# Comparing nanobody variants against a Paramecium UBA domain protein

The target is the nascent polypeptide-associated complex subunit alpha-like UBA domain-containing protein from Paramecium, or possibly one domain of it.

Target sequence: MNQKIVMRNEDREVEGHATEQPVEIQQDTIKLNEAHIDLIVKEFDVDRFQATRWLKKNEGDLQKTIKWVINN

Starting nanobody, numbered sequentially: EVQLVESGGGLVQPGGSLTLSCAASGFDFRLYIMAWYRQAPGKKRELVAGIVIFASTEYADSVKGRFTISRDNAKNSVYLQMNSLRAEDTAVYYCAAIDLNALSFYAPPDYWGQGTLVTVSS

Predicted complex (target, then binder):
Amino acid sequence: MNQKIVMRNEDREVEGHATEQPVEIQQDTIKLNEAHIDLIVKEFDVDRFQATRWLKKNEGDLQKTIKWVINN
Amino acid sequence: EVQLVESGGGLVQPGGSLTLSCAASGFDFRLYIMAWYRQAPGKKRELVAGIVIFASTEYADSVKGRFTISRDNAKNSVYLQMNSLRAEDTAVYYCAAIDLNALSFYAPPDYWGQGTLVTVSS
Repeated sequence: MNQKIVMRNEDREVEGHATEQPVEIQQDTIKLNEAHIDLIVKEFDVDRFQATRWLKKNEGDLQKTIKWVINN
Repeated sequence: EVQLVESGGGLVQPGGSLTLSCAASGFDFRLYIMAWYRQAPGKKRELVAGIVIFASTEYADSVKGRFTISRDNAKNSVYLQMNSLRAEDTAVYYCAAIDLNALSFYAPPDYWGQGTLVTVSS
């Protein structure tokens, strides 16, 4: 059994079919931690799109996001 | 001041059941992975069970199917339901809190309780 919460601290590359834009970072202004996304997906049973939305709303801060989700 | 206060320990017969409780204060409970550890005489302290905020749990192989961790975020409390108890479950059980940013059940806890003794004996 995995002894660690299924969260990875690795860069995530998202390849879209958008016009020629920098591909090293998503087009968003905030770089998000993949492990934070994975935790939110698993703990709140939401898809990655929703988890990403919540994190962006909260400046990419995991603890702020958790507090916000629980209180709203 | 951070406090973790365990209760519910005692003497119980093999095959019996016991519920441990841990009341937390002095920190934002919702931002911590909560865990139960135990230490039997002459052994290292070991993780028994852990729970993130709502869904993710982890159990030691020796207790799977017999123990259940749960938490009540409104009451700042975490629980360990222990069923089908065996003599080898005899230990001091500790409540512990791990910063959620550690993202691991196996990271060192930031906070520990004082422990509650569970004795499983005929």

Nothing here is measured: all structures and effects on binding are computed predictions.

## Round 1: Asp99→His

What happens when the nanobody's CDR3 takes the replacement Asp99→His?

Prediction: Binding stays about the same. Aspartate only grazes the target's Gln63, whereas histidine hydrogen-bonds to it, with no evident benefit. The starting design stays.

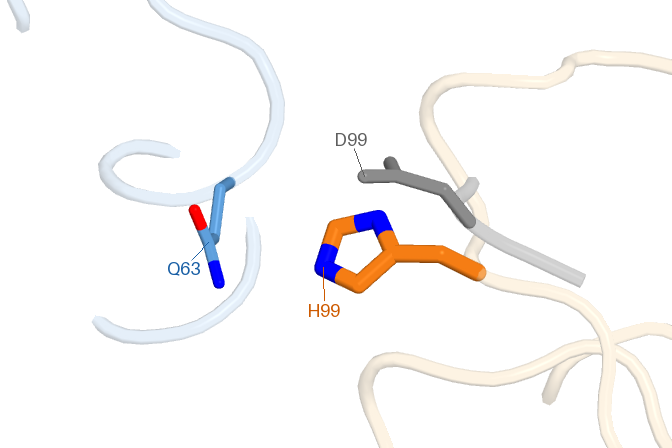
Asp99→His beside target Gln63, with the old side chain gray, the new one orange and target residues blue. These views use one predicted model apiece and draw its polar contacts as dashes; a bond that most other predictions lack is treated as absent in the text.

## Round 2: Ile53→Leu/Leu100→Tyr

How does Ile53→Leu/Leu100→Tyr, spanning CDR2 and CDR3, fare?

Prediction: The pair is expected to weaken binding and is dropped. Originally, Ile53 contacts target Ile66 and makes a backbone hydrogen bond to Glu43, while Leu100 rests against target Leu39 and Leu62. The variant cannot be placed reliably, so its contacts are unknown.

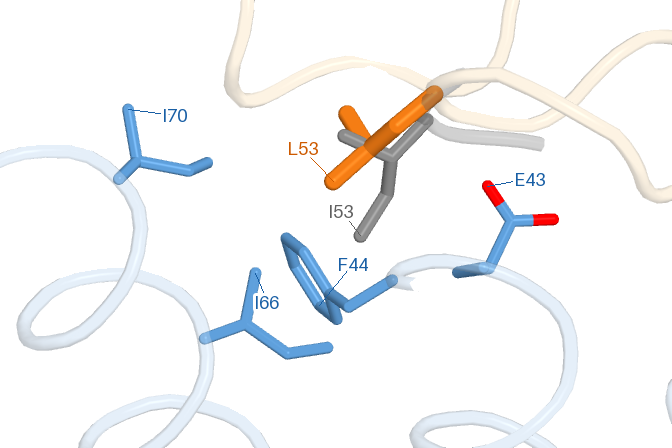
Ile53→Leu with target Glu43, Phe44, Ile66 and Ile70.

## Round 3: Ser56→Ile

Does Ser56→Ile in CDR2 make a difference?

Prediction: Binding hardly changes, and serine stays. Isoleucine trades the side-chain hydrogen bond to target Glu43 for packing, while the backbone bond and the contact with target Lys42 persist. The hydroxyl appears dispensable.

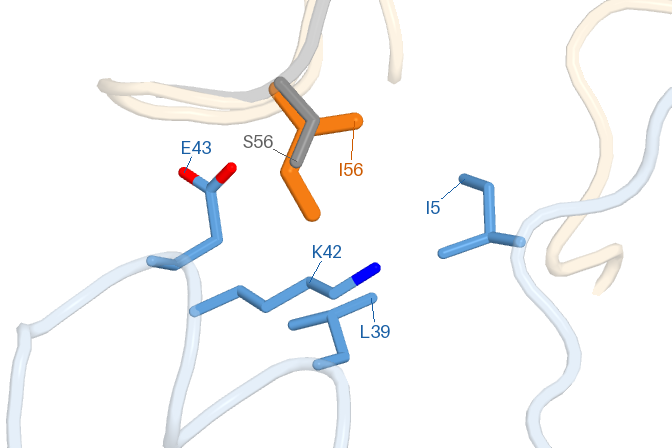
Ser56→Ile with target Ile5, Leu39, Lys42 and Glu43.

## Round 4: Tyr106→Phe

What does Tyr106→Phe do in CDR3?

Prediction: Binding is much as before, so tyrosine remains. The ring moves from the target's Gln3 to its Met1 and Lys4. Elsewhere, binder Asp28 loses its salt bridge to target Lys67, and binder Arg30 its hydrogen bond to target Asn71, without apparent net cost.

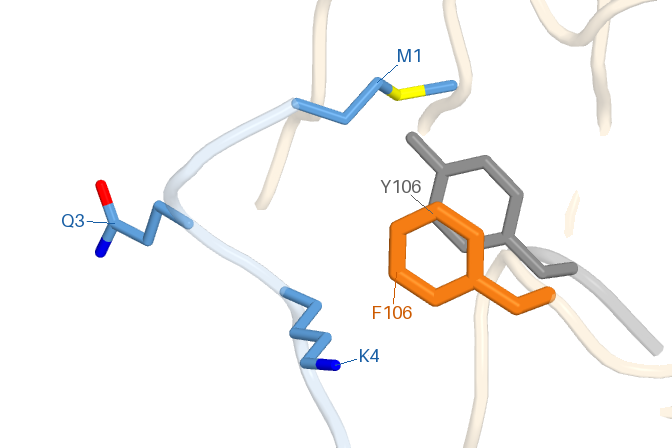
Tyr106→Phe near target Met1, Gln3 and Lys4.

## Round 5: Arg30→Ile

In CDR1, what follows from Arg30→Ile?

Prediction: This replacement is predicted to strengthen binding greatly, giving the best design so far. Both side chains lie against target Ile70, but only arginine hydrogen-bonds to Asn71. The pose shifts: binder Phe54 gains packing against target Glu43, while binder Leu31 and Ser56 part from target Ile66 and Lys42, respectively. A compact, uncharged side chain plausibly suits Ile70 better, especially with the target's positive Lys67 nearby.

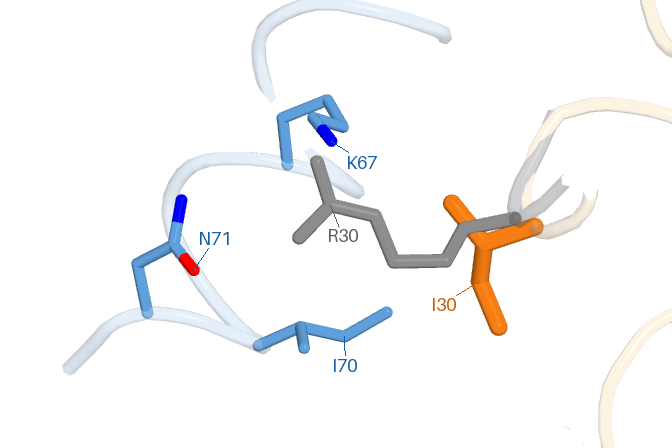
Arg30→Ile with target Lys67, Ile70 and Asn71.

## Round 6: Leu103→Glu

With Ile30 in place, what does Leu103→Glu bring to CDR3?

Prediction: Much weaker binding is expected, so leucine stays. Glutamate preserves leucine's contact with target His36 and even adds a hydrogen bond to it. That bond may not repay the cost of drawing a charge out of water.

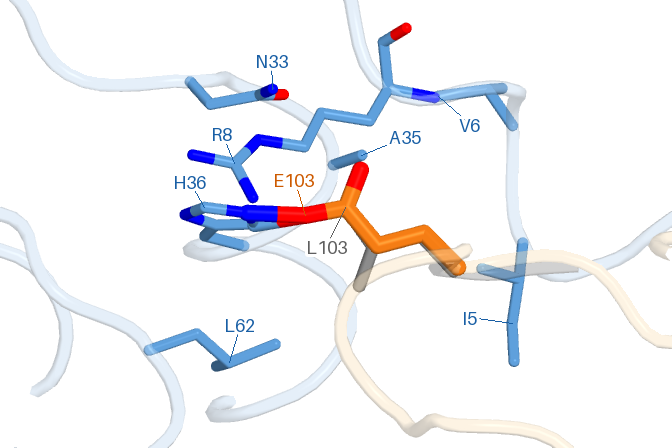
Leu103→Glu near target Ala35, His36 and Leu62, with the old binder laid onto the new pose.

## Round 7: Asn101→Ser/Leu103→Asn

What about Asn101→Ser/Leu103→Asn in the same loop?

Prediction: Modelled binding weakens sharply, and the pair is discarded. Asn101 packs against target Gln63, which serine scarcely reaches. Asn103 merely brushes target Ala35, His36 and Leu39, giving up leucine's packing against His36. Alongside round 6, this suggests that position 103 prefers a hydrophobic residue, though serine may share the blame.

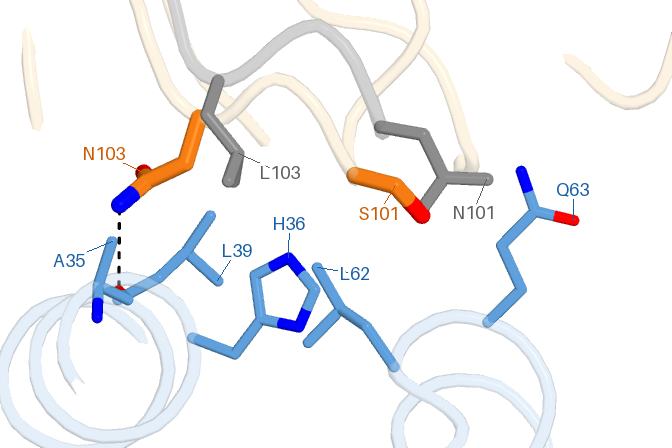
Asn101→Ser/Leu103→Asn with target Ala35, His36, Leu39 and Gln63.

## Round 8: Leu31→Asn

How does the interface respond to Leu31→Asn in CDR1?

Prediction: It is expected to weaken, and leucine is retained. Leucine spans target Gln63 and Lys67, while asparagine holds only Gln63. Binder Asp99 also loses a hydrogen bond to Gln63. Binder Ile30 and Leu100 gain contacts with that target helix, but these apparently cannot replace leucine's nonpolar surface.

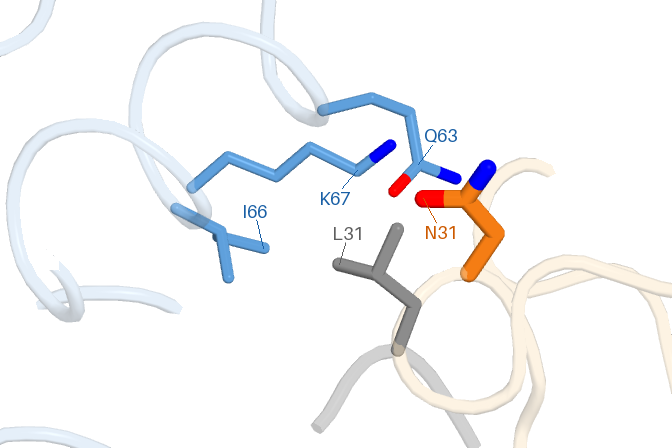
Leu31→Asn beside target Gln63, Ile66 and Lys67.

## Round 9: Phe54→Asn/Ser56→His

Where does Phe54→Asn/Ser56→His in CDR2 lead?

Prediction: Together they weaken computed binding and are set aside. Asn54 hydrogen-bonds to the backbone of target Glu43 but lacks the ring's packing against Glu43, Phe44 and Ile70. His56 keeps serine's hydrogen bonds and reaches target Ile5 and Lys42. Lost packing at position 54 is a plausible cause, though neither replacement is isolated.

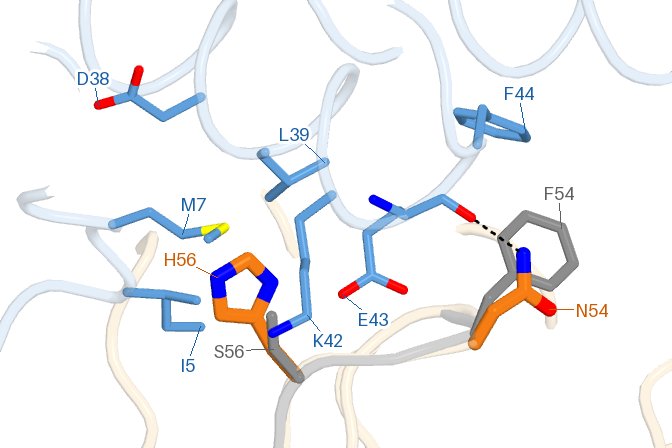
Phe54→Asn/Ser56→His near target Ile5, Lys42, Glu43 and Phe44, with the old binder laid onto the new pose.

## Round 10: Ala55→Asp

Between those positions, what does Ala55→Asp do?

Prediction: Aspartate is expected to weaken binding, so alanine remains. Alanine sits against target Glu43 and makes a backbone hydrogen bond to it, whereas aspartate has only a glancing contact. Repulsion between the carboxylates is a likely explanation.

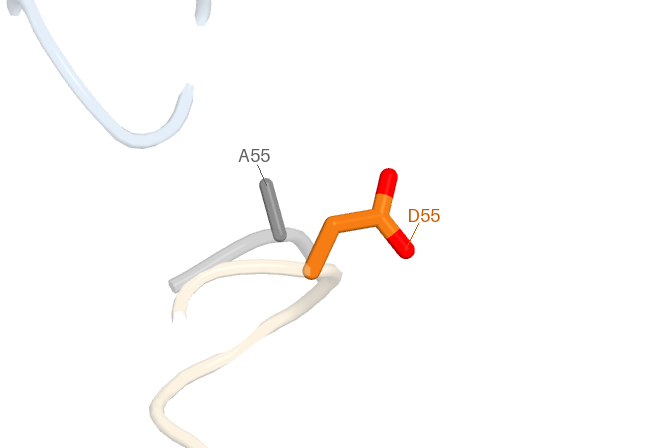
Ala55→Asp, with the old binder laid onto the new pose and no target residue close enough to draw.

## Round 11: Ile53→Leu

What happens with Ile53→Leu alone?

Prediction: Binding is essentially unchanged, and isoleucine stays. Leucine keeps the backbone bond and the contact with target Ile66, adding packing against Glu43 and Phe44, while binder Phe54 loses target Ile70. This points toward Tyr100 as the problem in round 2, although the surrounding design now differs.

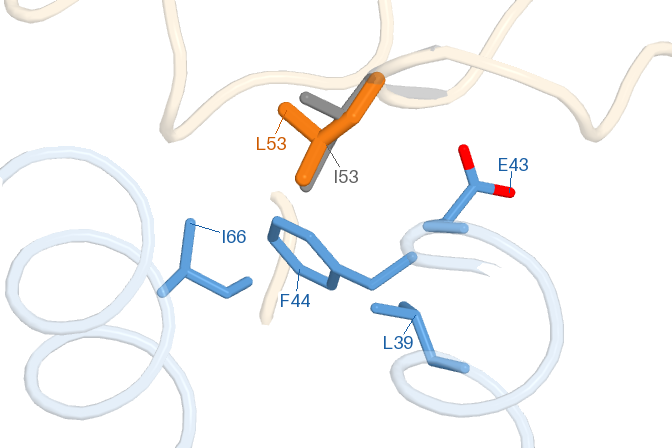
Ile53→Leu with target Leu39, Glu43, Phe44 and Ile66.

## Round 12: Asn101→Leu

Back in CDR3, how does Asn101→Leu compare?

Prediction: Leucine strengthens modelled binding and joins Ile30 in the best design so far. It keeps asparagine's contact with target Gln63 and adds Leu62, while binder Leu31 regains target Ile66. The added hydrophobic contact seems to outweigh the loss of binder Asp99's hydrogen bond to Gln63.

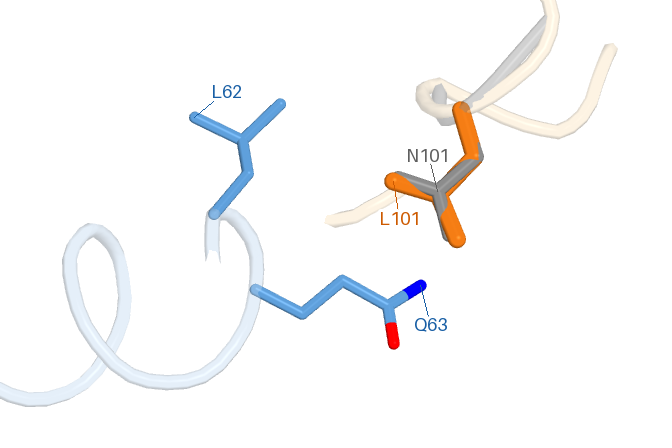
Asn101→Leu beside target Leu62 and Gln63, with the old binder laid onto the new pose.

## Round 13: Val52→Trp/Phe105→Thr

What if CDR2 gains a ring and CDR3 gives one up, through Val52→Trp/Phe105→Thr?

Prediction: Weaker binding is expected, and neither replacement is kept. Tryptophan adds target Leu39 to valine's contact with Glu43, while binder Phe54 loses its packing against Glu43. Neither residue at position 105 touches the target consistently. These contacts leave the decline unexplained.

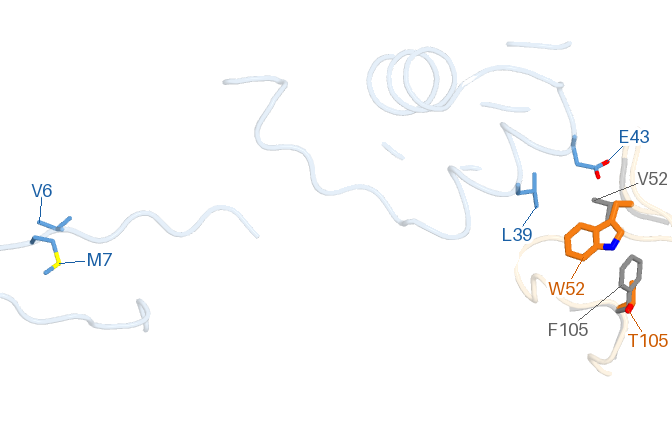
Val52→Trp/Phe105→Thr with target Val6, Met7, Leu39 and Glu43.

## Round 14: Phe54→Arg

What is the effect of Phe54→Arg in CDR2?

Prediction: Binding holds roughly level, so phenylalanine stays. Arginine loses target Ile70 but preserves the backbone bond and the packing against Glu43 and Phe44, which binder Ile53 now also contacts. Its long side chain may stand in for the ring better than asparagine's short one.

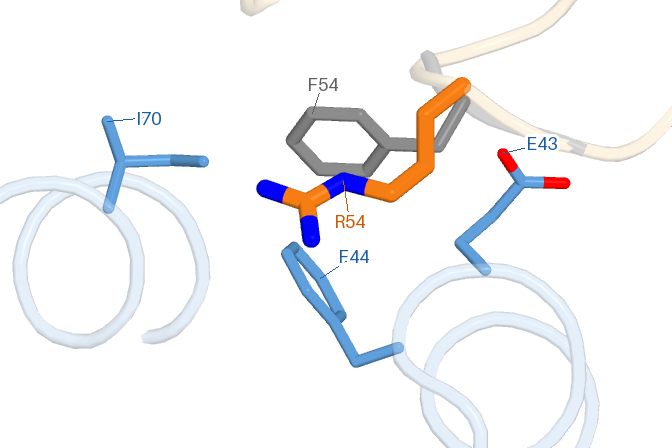
Phe54→Arg beside target Glu43, Phe44 and Ile70.

## Round 15: Phe105→Glu

Does Phe105→Glu in CDR3 matter?

Prediction: It is expected to weaken binding severely and is rejected. Phenylalanine has no persistent target contact in the best design so far, and the variant yields no trustworthy pose, so contacts offer no explanation. Perhaps the ring supports the loop's shape.

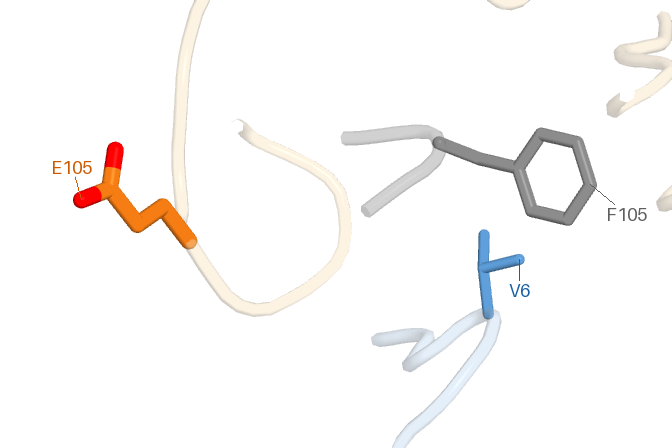
Phe105→Glu near target Val6, with the variant laid onto the earlier design's pose.

## Round 16: Ser56→Trp/Glu58→Asp

How does CDR2 do with Ser56→Trp/Glu58→Asp?

Prediction: Computed binding weakens, and the pair is dropped. Tryptophan loses serine's side-chain bond to target Glu43 but spreads over Ile5, Val6, Met7, Leu39 and Lys42. Asp58 gives up glutamate's contact with target Lys4 and only skims Ile5. Binder Asp28, Leu31 and Ala55 all lose packing, suggesting that the new contacts come at the expense of the wider fit.

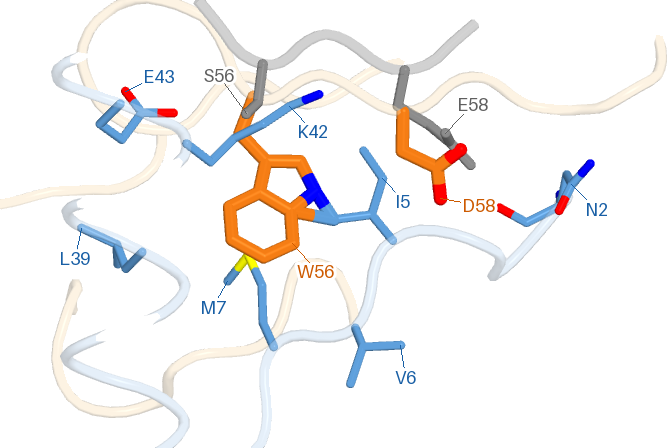
Ser56→Trp/Glu58→Asp with target Ile5, Val6, Met7, Leu39, Lys42 and Glu43.

## Round 17: Ser56→Glu

And what of Ser56→Glu?

Prediction: There is little change in binding, and serine remains. Glutamate forfeits the side-chain bond to target Glu43, keeps the backbone bond and leans against Lys42. That surviving backbone bond may explain why an acid is tolerated here but not at position 55.

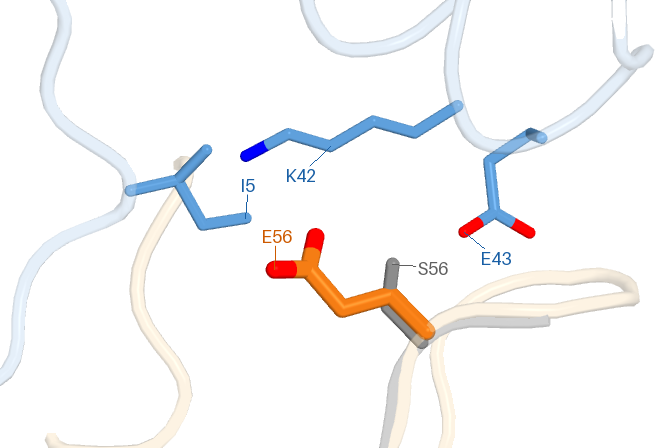
Ser56→Glu near target Ile5, Lys42 and Glu43.

## Round 18: Leu100→Ile/Leu101→Arg

What comes of Leu100→Ile/Leu101→Arg in CDR3?

Prediction: The pair is expected to strengthen binding and is kept. Ile100 retains target Leu39 and adds Ile66. Arg101 leaves target Leu62 but still lies against Gln63 and now hydrogen-bonds to it. The extra packing, the new bond or both could be responsible.

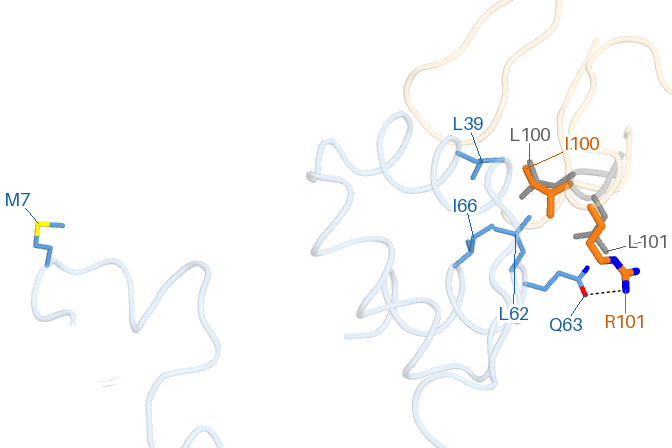
Leu100→Ile/Leu101→Arg with target Leu39, Leu62, Gln63 and Ile66.

## What this target wants from a binder

The best design overall carries Arg30→Ile/Leu100→Ile/Asn101→Arg. It is predicted to bind far more strongly than the starting nanobody, with a confidently modelled interface.

Final sequence: EVQLVESGGGLVQPGGSLTLSCAASGFDFILYIMAWYRQAPGKKRELVAGIVIFASTEYADSVKGRFTISRDNAKNSVYLQMNSLRAEDTAVYYCAAIDIRALSFYAPPDYWGQGTLVTVSS

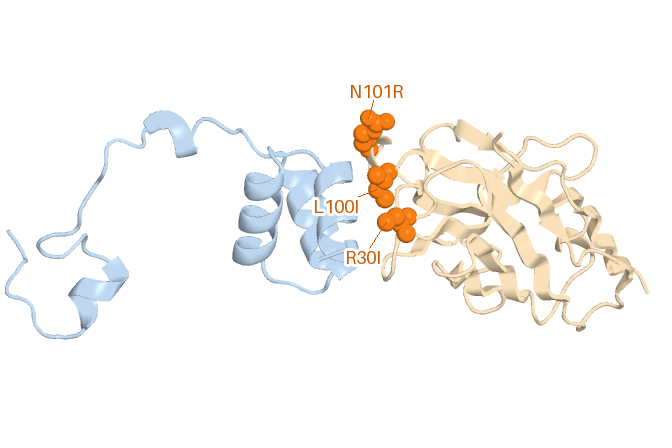
The final complex, with the target pale blue, the binder pale orange and side chains that differ from the start as orange spheres.

The predictions favor hydrophobic side chains against the target's helices. In CDR1, Ile30 covers target Ile70 and Leu31 spans target Gln63, Ile66 and Lys67, beside a salt bridge from binder Asp28 to Lys67. In CDR3, Ile100 meets target Leu39 and Ile66, and Leu103 meets target His36. Position 101, facing target Gln63, does well with leucine and better with arginine paired with Ile100.

In CDR2, the predictions favor preserving the backbone hydrogen bonds from positions 53 through 56 to target Glu43. Side chains have some latitude: isoleucine or leucine at 53, phenylalanine or arginine at 54, and serine, isoleucine or glutamate at 56. Alanine suits 55, and Phe105 in CDR3 appears worth keeping despite its lack of lasting contact.

The predictions disfavor acids at binder positions 55, 103 and 105, and asparagine at 31. Large aromatics at 52, 56 and 100 deserve caution, though each is seen only in a pair. An added hydrogen bond or a broader patch of contact does not by itself mean stronger predicted binding.